# Replacements in an antibody Fv against a PKNOX2-like homeobox protein

A helical arginine, met by acidic and aromatic antibody side chains, was the most distinctive residue of the site on the target, a putative PKNOX2-like homeobox protein from Penaeus. All structures and binding effects described here were computed, and none was measured.

Target sequence: MNASLSASDSRRRTHQHPREAIEVLTAWLTEHRDHPYPDDDQKASLVRRTGLSTQQVGHWFTNARRRLLPKLRADLTKE

Starting Fv: VH: QVQLTESGPGLVAPSQSLSITCTVSGFSLTLSMIHWVRQPPGKGLEWLVVILPSGSAIYNSALKSRLSISKDNSKSQVFLKMNSLQTDDTAMYYCAREFDMQYWGQGTTLTVSS VL: DIELTQSPATLSVTPGDSVSLSCRASQSVSKLLHWYQQKSHESPRLLIKYASTLESGIPSRFSGSGSGTDFTLSINSVETEDFGMYFCQQGLSTHYTFGGGTKLEIK

Co-folded model of the target and the binder:
Amino acid sequence: MNASLSASDSRRRTHQHPREAIEVLTAWLTEHRDHPYPDDDQKASLVRRTGLSTQQVGHWFTNARRRLLPKLRADLTKE
Amino acid sequence: QVQLTESGPGLVAPSQSLSITCTVSGFSLTLSMIHWVRQPPGKGLEWLVVILPSGSAIYNSALKSRLSISKDNSKSQVFLKMNSLQTDDTAMYYCAREFDMQYWGQGTTLTVSS
Amino acid sequence: DIELTQSPATLSVTPGDSVSLSCRASQSVSKLLHWYQQKSHESPRLLIKYASTLESGIPSRFSGSGSGTDFTLSINSVETEDFGMYFCQQGLSTHYTFGGGTKLEIK
């Protein structure tokens, strides 16, 4: 097991998630914008795909439903 | 309604390159993840790659050295390129949308033959 | 890599029979396993997601069970439109894997 975690520091910092993780979560939110609440199975899938913890995924969605989703819906209706 | 449609050259000689296109409609490509999956005749499904909303990609590690994927959001198109084709790359090539992969294209056949 | 082994390779049945198809993963995938149907000359169609959740529009005669490494797709009273190939797919990570398939054919 690699004892150095320097490469993982950016992955574990609370304010700087990997770019790919955020893209996956945002894509899910966009597709499920009519019911933006992942169930346990969907959350487990997102956890595995993103490498984030269950708590980090849950927190992201709590924030995203408040901050990102209204803006996303507004942008999509302009089309 | 969500639709994906693949198009490609049909027949290609060994050692040449494949370029195939997935054209999408009914959803925004700028916020979506698209997969490519292939199926050799009479055989199972092999996952190739996924392209993320940003255009970044995650490749099947066995094929990574030969694959590249890109997209043009304004044209609603995803492009798959595969180099150094051999006869065992003969397959039906599908694109499919994440999540749950409930939306698949109809597929496009690639035959690699002299 | 997570390998998925499906068995049997072929099932020959008469319409009205009930059948079970097996998928075994080389390591635990929890409940992150999905089932697809593919009829001749068609694209795969999602049947069951997350081991046991029936996809919208799929007849209730289909069901899935299992967790970890052993999974089962069941079809109660097979109908003529059910013949074709069935694949399992693991979604544990972004590197997806499909099983080799089970062919369901008329006896």
């Amino acid at each position: 097991m690699n004892a150095s975690l320097s490469a993982s520091d950016s992955r574990r910092r609370t304010h700087q998630h990997p770019r790919e993780a955020i893209e996956v979560l945002t894509a899910w939110l966009t597709e499920h914008r009519d019911h933006p609440y992942p169930d346990d199975d969907q959350k487990a899938s997102l956890v595995r795909r993103t490498g984030l913890s269950t708590q980090q995924v849950g927190h992201w969605f709590t924030n995203a439903r408040r901050r990102l989703l209204p803006k996303l819906r507004a942008d999509l209706t302009k089309e | 309604q969500v639709q994906l449609t693949e198009s490609g050259p049909g027949l290609v000689a060994p050692s040449q390159s494949l370029s195939i296109t997935c054209t999408v409609s009914g959803f925004s490509l700028t916020l979506s993840m698209i997969h490519w999956v292939r199926q050799p005749p009479g055989k199972g499904l092999e996952w190739l790659v996924v392209i993320l909303p940003s255009g970044s990609a995650i490749y099947n590690s066995a094929l990574k050295s030969r694959l590249s994927i890109s997209k043009d959001n304004s044209k609603s198109q995803v492009f798959l390129k595969m180099n150094s084709l051999q006869t065992d790359d003969t397959a039906m090539y599908y694109c499919a949308r994440e999540f749950d992969m409930q939306y698949w294209g109809q597929g496009t056949t690639l035959t690699v033959s002299s | 890599d997570i390998e998925l082994t499906q068995s049997p390779a072929t099932l020959s049945v008469t319409p009205g029979d009930s059948v079970s198809l097996s998928c075994r993963a080389s390591q635990s995938v929890s409940k992150l396993l999905h089932w697809y149907q593919q009829k001749s000359h068609e694209s795969p169609r999602l049947l069951i997601k997350y081991a046991s959740t029936l996809e919208s529009g799929i007849p209730s005669r289909f069901s899935g069970s299992g967790s970890g490494t052993d999974f089962t797709l069941s079809i109660n009273s097979v109908e003529t439109e059910d013949f074709g190939m069935y694949f399992c797919q693991q979604g544990l990570s972004t590197h997806y894997t499909f099983g080799g398939g089970t062919k369901l054919e008329i006896k």

Numbering is sequential along each chain. Antibody residues are marked heavy or light, and the incumbent is the best design up to that point.

Initially, heavy Glu98 formed a salt bridge with target Arg49, and light Tyr96 hydrogen-bonded to it. Heavy Phe99 lay among target Val24, Ala27, Trp28 and Arg49.

## Heavy Leu31 to Ser, light Thr94 to Asn

According to the prediction, this design bound worse than the starting incumbent. Heavy Leu31 (CDR-H1) had rested on target Thr30, and light Thr94 (CDR-L3) had grazed target Arg49. Serine offers less nonpolar surface than leucine, but without a reliable pose the cause remained uncertain.

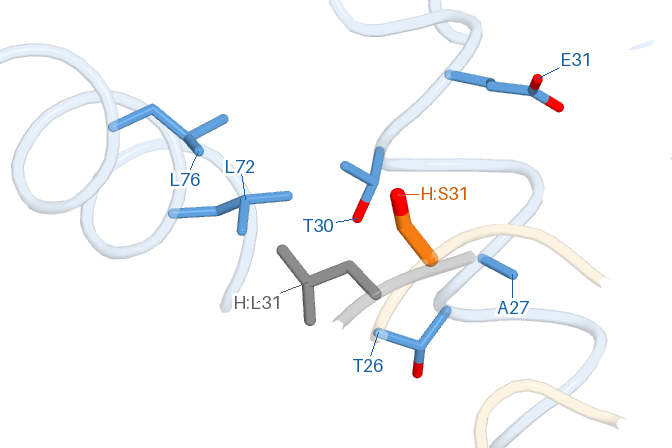
Heavy Leu31 to Ser, overlaid on the earlier pose near target Thr30, with the old side chain gray, the new orange and target residues blue. Here and below, any dashes link polar atoms that lie close in one sampled model; the text follows the consensus of the predictions, so the two can differ.

## Heavy Ser54 to Asn, light Leu32 to Tyr, light Tyr96 to Trp

The variant was predicted to bind worse. Heavy Ser54 (CDR-H2) had hydrogen-bonded to target Glu23, light Leu32 (CDR-L1) had contacted target Ala44, Ser45 and Arg48, and light Tyr96 (CDR-L3) had engaged target Arg49. Larger side chains may have crowded these sites, although no trustworthy pose emerged.

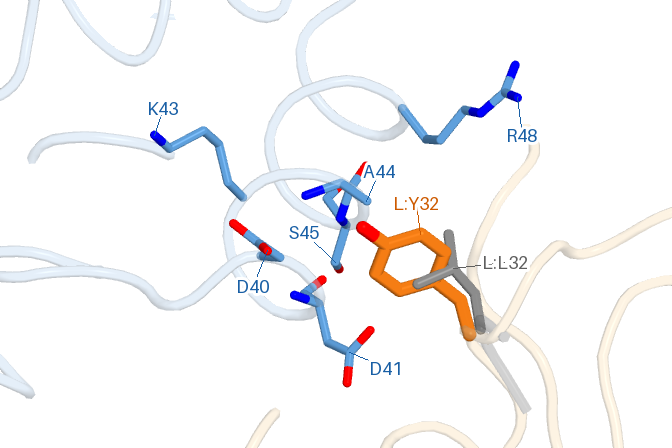
Light Leu32 to Tyr, overlaid on the earlier pose near target Ala44, Ser45 and Arg48.

## Heavy Ser54 to Met, light Leu92 to Phe

These replacements were expected to improve binding, and both were kept. Heavy Met54 lay against target Glu23 and hydrogen-bonded to it through backbone. In CDR-L3, light Leu92 had touched only target Arg48, whereas phenylalanine also covered target Ala44 and Ser45, with a backbone hydrogen bond to the latter. A flat ring plausibly suited these small helical residues, but neither replacement was tested alone.

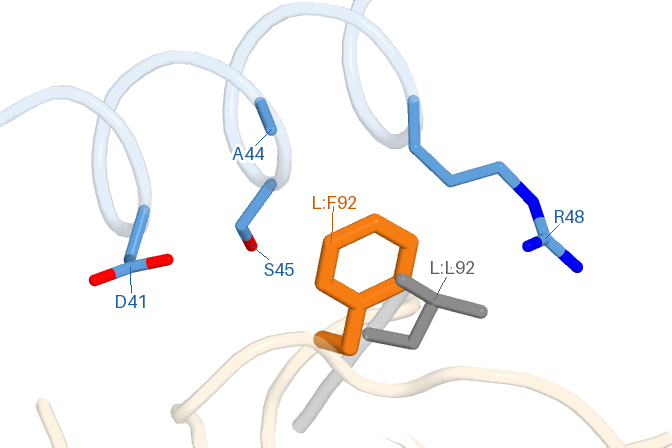
Light Leu92 to Phe near target Ala44, Ser45 and Arg48, with the old binder overlaid on the new pose.

## Heavy Glu98 to Gly

Once this replacement was introduced, the Fv became a much tighter predicted binder and the new incumbent. The CDR-H3 salt bridge to target Arg49 disappeared, and glycine merely brushed target Glu31. In CDR-H2, heavy Pro53 gained contact with target Ala27, and heavy Ser56 hydrogen-bonded to target Glu23. Removing a bulky charge may have let the loops settle better, outweighing the lost ion pair.

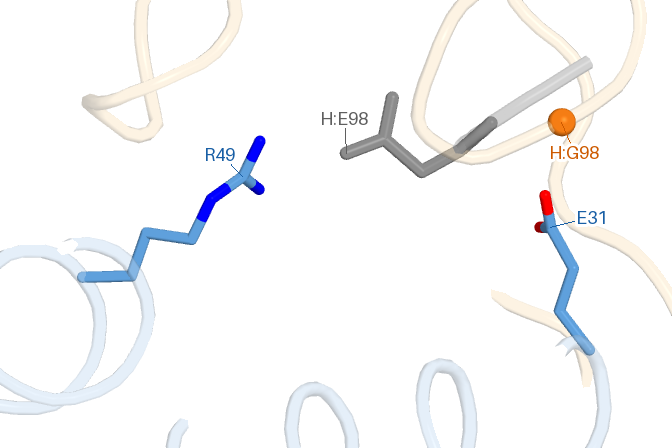
Heavy Glu98 to Gly, with target Glu31 and Arg49.

## Heavy Ser56 to Val, light Phe92 to Arg

Predicted affinity fell far below the incumbent's, and no dependable pose was obtained. Valine lacked the hydroxyl that heavy Ser56 had offered target Glu23. Arginine at light 92 put a positive charge where the ring had met target Arg48, so repulsion was one possible cause.

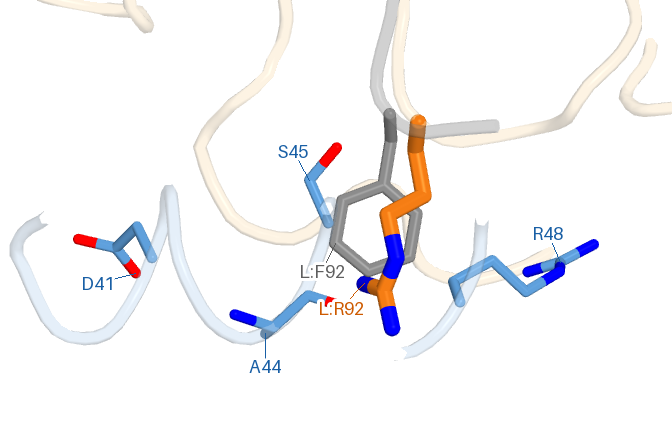
Light Phe92 to Arg, overlaid on the earlier pose near target Ser45 and Arg48.

## Heavy Phe27 to Leu, light Phe92 to Trp

With this pair, modelled binding suffered. Heavy 27 (CDR-H1) made no consistent target contact as either residue, and tryptophan preserved the contacts of light Phe92. Light Gln27 lost a hydrogen bond to target Arg48, but the contacts did not clearly explain the decline.

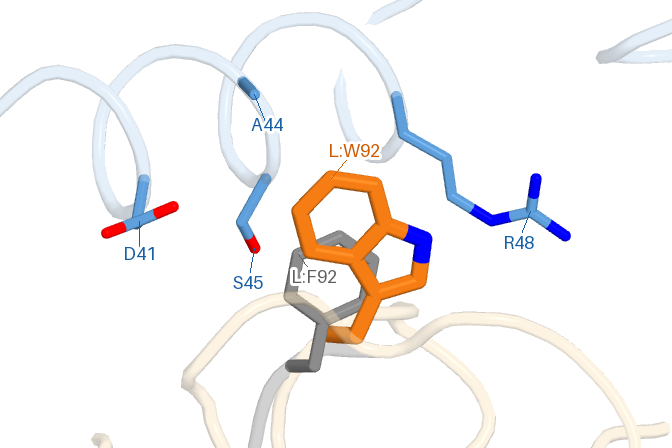
Light Phe92 to Trp, with target Ala44, Ser45 and Arg48.

## Heavy Asp100 to Ala

According to the prediction, this design bound far worse than the incumbent. Heavy Asp100 (CDR-H3) had sat near the like-charged target Glu31, and alanine had no stable contact. Despite the removal of that apparent repulsion, heavy Phe99 lost target Arg49 and heavy Leu52 lost target Val24. The aspartate may have supported the loop's shape.

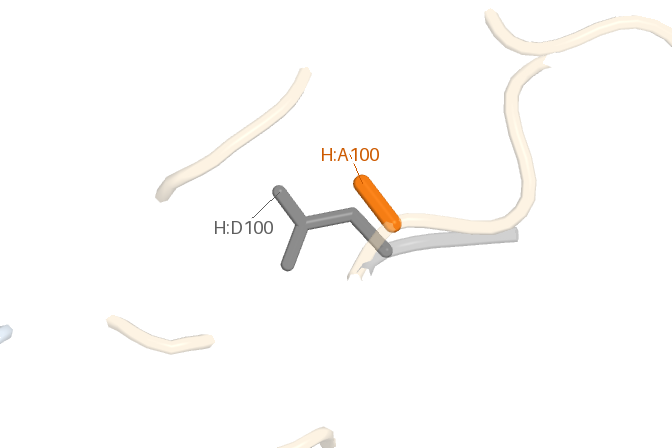
Heavy Asp100 to Ala, with no target residue close enough to be drawn.

## Heavy Pro53 to Ile, heavy Phe99 to Leu

The variant was computed to bind much worse. Heavy 53 exchanged contact with target Ala27 for target Thr26 and a backbone hydrogen bond to target Glu23. Leucine at heavy 99 still touched target Ala27, Trp28 and Glu31 but no longer reached Arg49. Losing either the aromatic ring or the proline's rigidity could have been responsible.

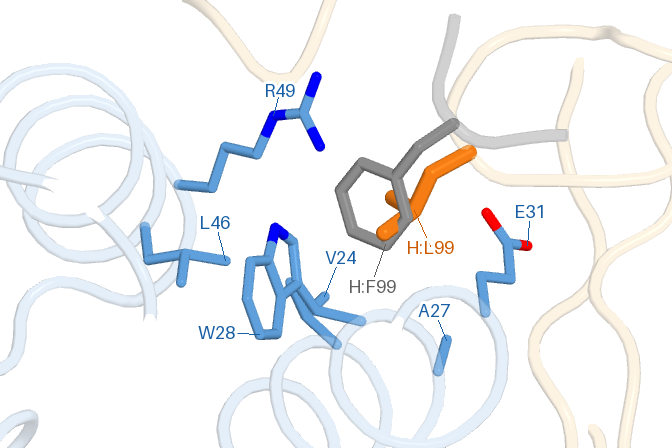
Heavy Phe99 to Leu, with target Ala27, Trp28, Glu31 and Arg49.

## Heavy Leu31 to Tyr, heavy Leu52 to Arg, light Ser93 to Lys

These replacements were expected to weaken binding greatly. Heavy Tyr31 kept target Thr30, traded target Leu76 for Leu72 and hydrogen-bonded to target Asp75. Heavy Arg52 (CDR-H2) kept target Glu23 but lost Val24, and light Lys93 (CDR-L3) lost serine's contact with target Arg48. The added positive charges may have been ill suited to a site bearing arginines.

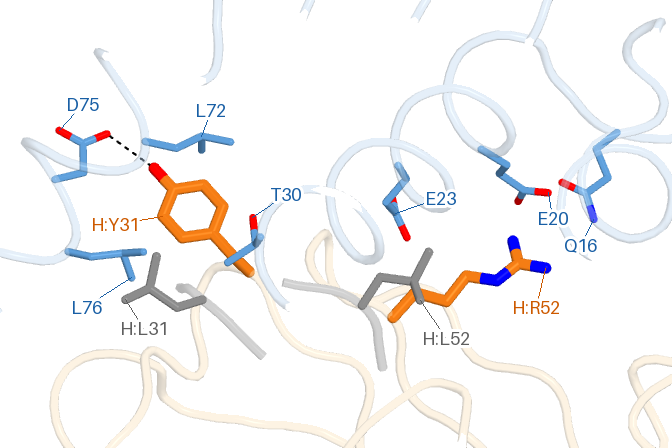
Heavy Leu31 to Tyr and heavy Leu52 to Arg, with target Glu23, Thr30, Leu72 and Asp75.

## Heavy Ser32 to Tyr, heavy Leu52 to Tyr, light Thr94 to Ser

With these in place, the Fv became a tighter predicted binder, and all were carried forward. Heavy 32 (CDR-H1), previously without a lasting contact, now lay on target Glu31 and hydrogen-bonded to target Arg33. Heavy Tyr52 gave up target Glu23, retained Val24 and hydrogen-bonded to Arg49, which light 94 now only skimmed. Tyrosine's combination of ring and hydroxyl probably suited this mixed surface, though individual contributions were unresolved.

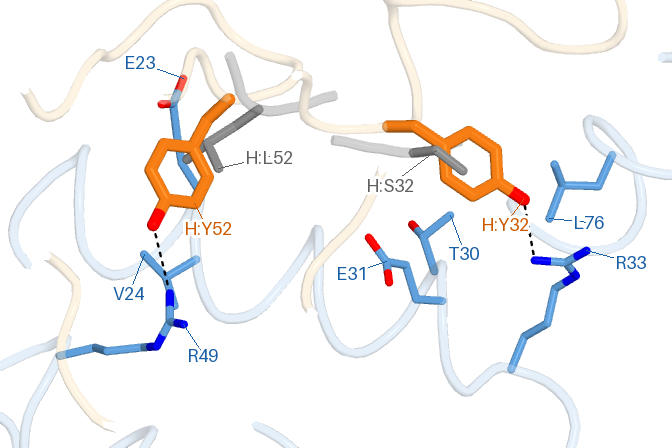
Heavy Leu52 to Tyr and heavy Ser32 to Tyr, with target Val24, Glu31, Arg33 and Arg49.

## Light Gln27 to Tyr

Predicted affinity stayed about level with the incumbent's, and the replacement was not kept. The CDR-L1 glutamine had hydrogen-bonded to target Arg48, whereas tyrosine made no persistent contact. That bond apparently contributed little.

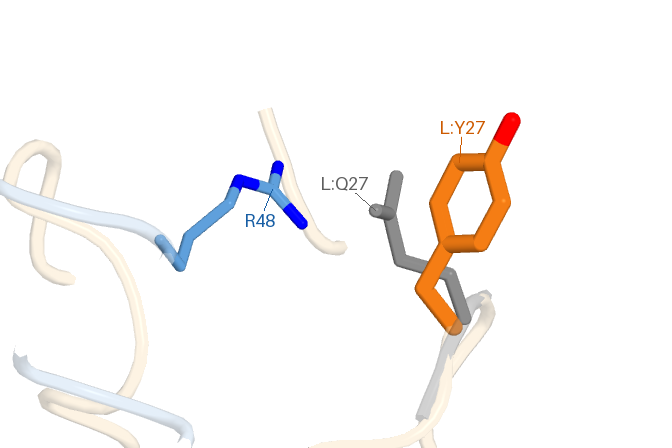
Light Gln27 to Tyr, with target Arg48.

## Heavy Ser56 to Leu

Here modelled binding improved, giving a new incumbent. Leucine gave up serine's side-chain hydrogen bond to target Glu23, kept the backbone one and lay against target Glu20 and Glu23. Covering the glutamates' methylene groups was perhaps worth more than an exposed polar bond. Light Ser30 and Tyr50 also gained hydrogen bonds to target Asp41 and Gln42, respectively.

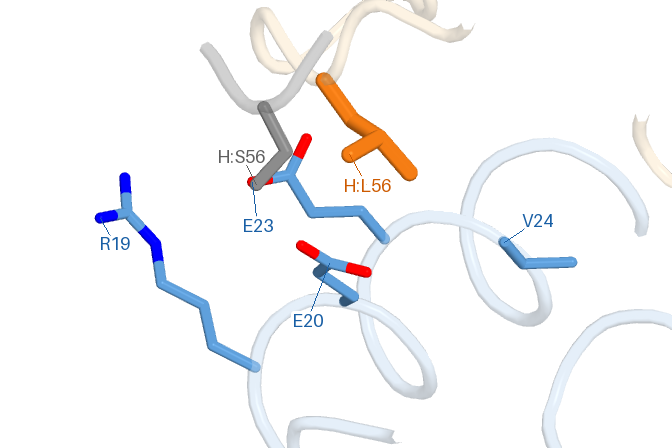
Heavy Ser56 to Leu, with target Glu20 and Glu23.

## Heavy Tyr52 to Arg, light Ser93 to Gly

According to the prediction, this design bound far worse than the incumbent. Heavy 52 still touched target Val24 but lost Ala27 and the hydrogen bond to Arg49, whose charge may have repelled the arginine. Light Gly93 exchanged contact with target Arg48 for a backbone hydrogen bond to Arg49.

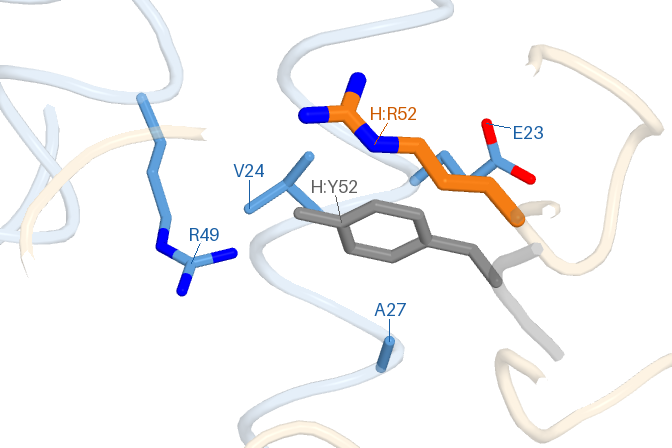
Heavy Tyr52 to Arg, with target Val24, Ala27 and Arg49.

## Heavy Tyr32 to Val, heavy Leu56 to Val, light Tyr96 to Phe

The variant was predicted to bind much worse. Heavy Val56 retained leucine's contacts and added target Arg19, but heavy Val32 lost target Glu31 and Arg33. Light Phe96, lacking a hydroxyl, lost its hydrogen bond to target Arg49 and nearly all contact with it. The missing tyrosines were the likelier cause.

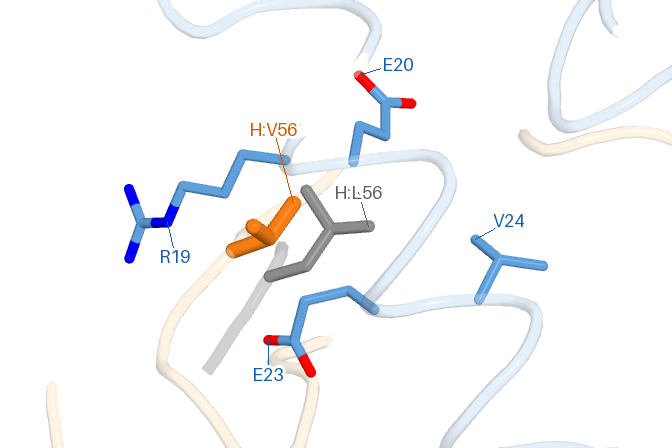
Heavy Leu56 to Val, with target Arg19, Glu20 and Glu23.

## Heavy Tyr32 to Ser, heavy Met54 to Leu, heavy Leu56 to Ser

This combination was expected to weaken binding. Heavy 32 lost target Glu31 and Arg33, heavy 54 lost target Thr26, and heavy 56 lost target Glu20. The latter two both hydrogen-bonded to target Glu23, which apparently did not offset the reduced packing.

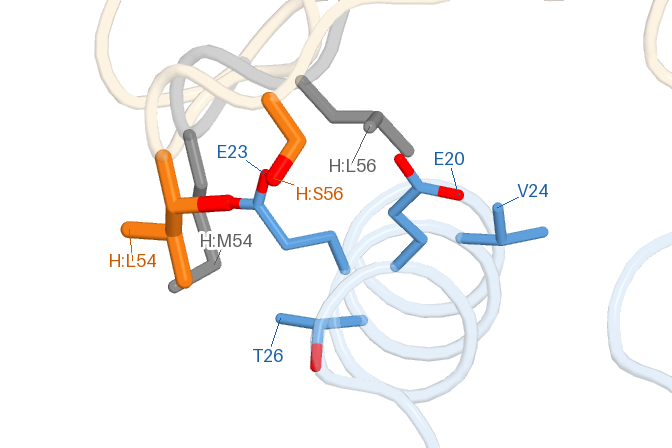
Heavy Leu56 to Ser and heavy Met54 to Leu, with target Glu20, Glu23 and Thr26.

## Heavy Tyr52 to Arg

Once this replacement was introduced alone, the Fv became a far weaker predicted binder, with no reliable pose. Arginine was thus sufficient for a large decline, probably because it put a charge where tyrosine had covered target Val24 and Ala27 and bonded to Arg49.

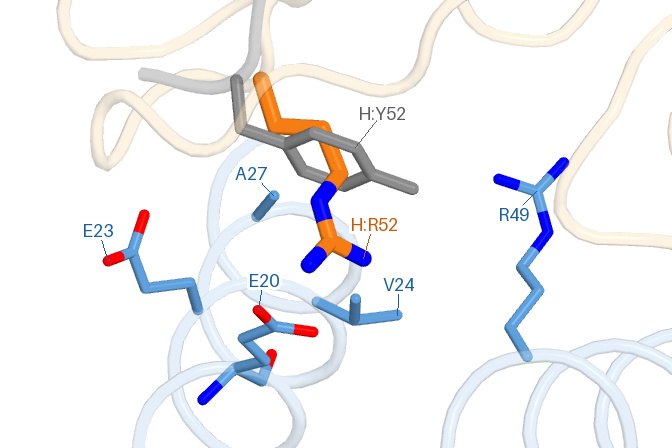
Heavy Tyr52 to Arg, overlaid on the earlier pose near target Val24, Ala27 and Arg49.

## The final design and the target's preferences

The best design carried heavy Tyr32, Tyr52, Met54, Leu56 and Gly98, with light Phe92 and Ser94. It was predicted to bind far better than the start, through a confidently modelled interface.

Final Fv: VH: QVQLTESGPGLVAPSQSLSITCTVSGFSLTLYMIHWVRQPPGKGLEWLVVIYPMGLAIYNSALKSRLSISKDNSKSQVFLKMNSLQTDDTAMYYCARGFDMQYWGQGTTLTVSS VL: DIELTQSPATLSVTPGDSVSLSCRASQSVSKLLHWYQQKSHESPRLLIKYASTLESGIPSRFSGSGSGTDFTLSINSVETEDFGMYFCQQGFSSHYTFGGGTKLEIK

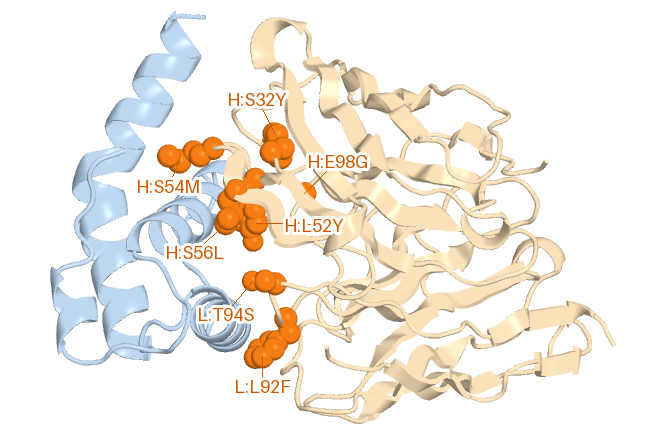
The final complex, with the target pale blue, the binder pale orange and side chains differing from the start as orange spheres.

The predictions favored uncharged aromatics around target Arg49: tyrosine at heavy 52 and light 96 for hydrogen bonding, and phenylalanine at heavy 99, which also covered target Ala27 and Trp28. They favored leucine at heavy 56 against target Glu20 and Glu23, glycine over glutamate at heavy 98, and retention of heavy Asp100. Support for heavy Tyr32 at target Glu31 and Arg33, heavy Met54 at target Glu23 and Thr26, and light Phe92 across target Ala44, Ser45 and Arg48 came only from combined replacements, as did that for heavy Phe99 and light Tyr96.

The predictions most clearly disfavored arginine at heavy 52 and alanine at heavy 100. Less certainly, they argued against positive charge at light 92 or 93, near target Arg48, and against shrinking the side chains that covered the target's helices.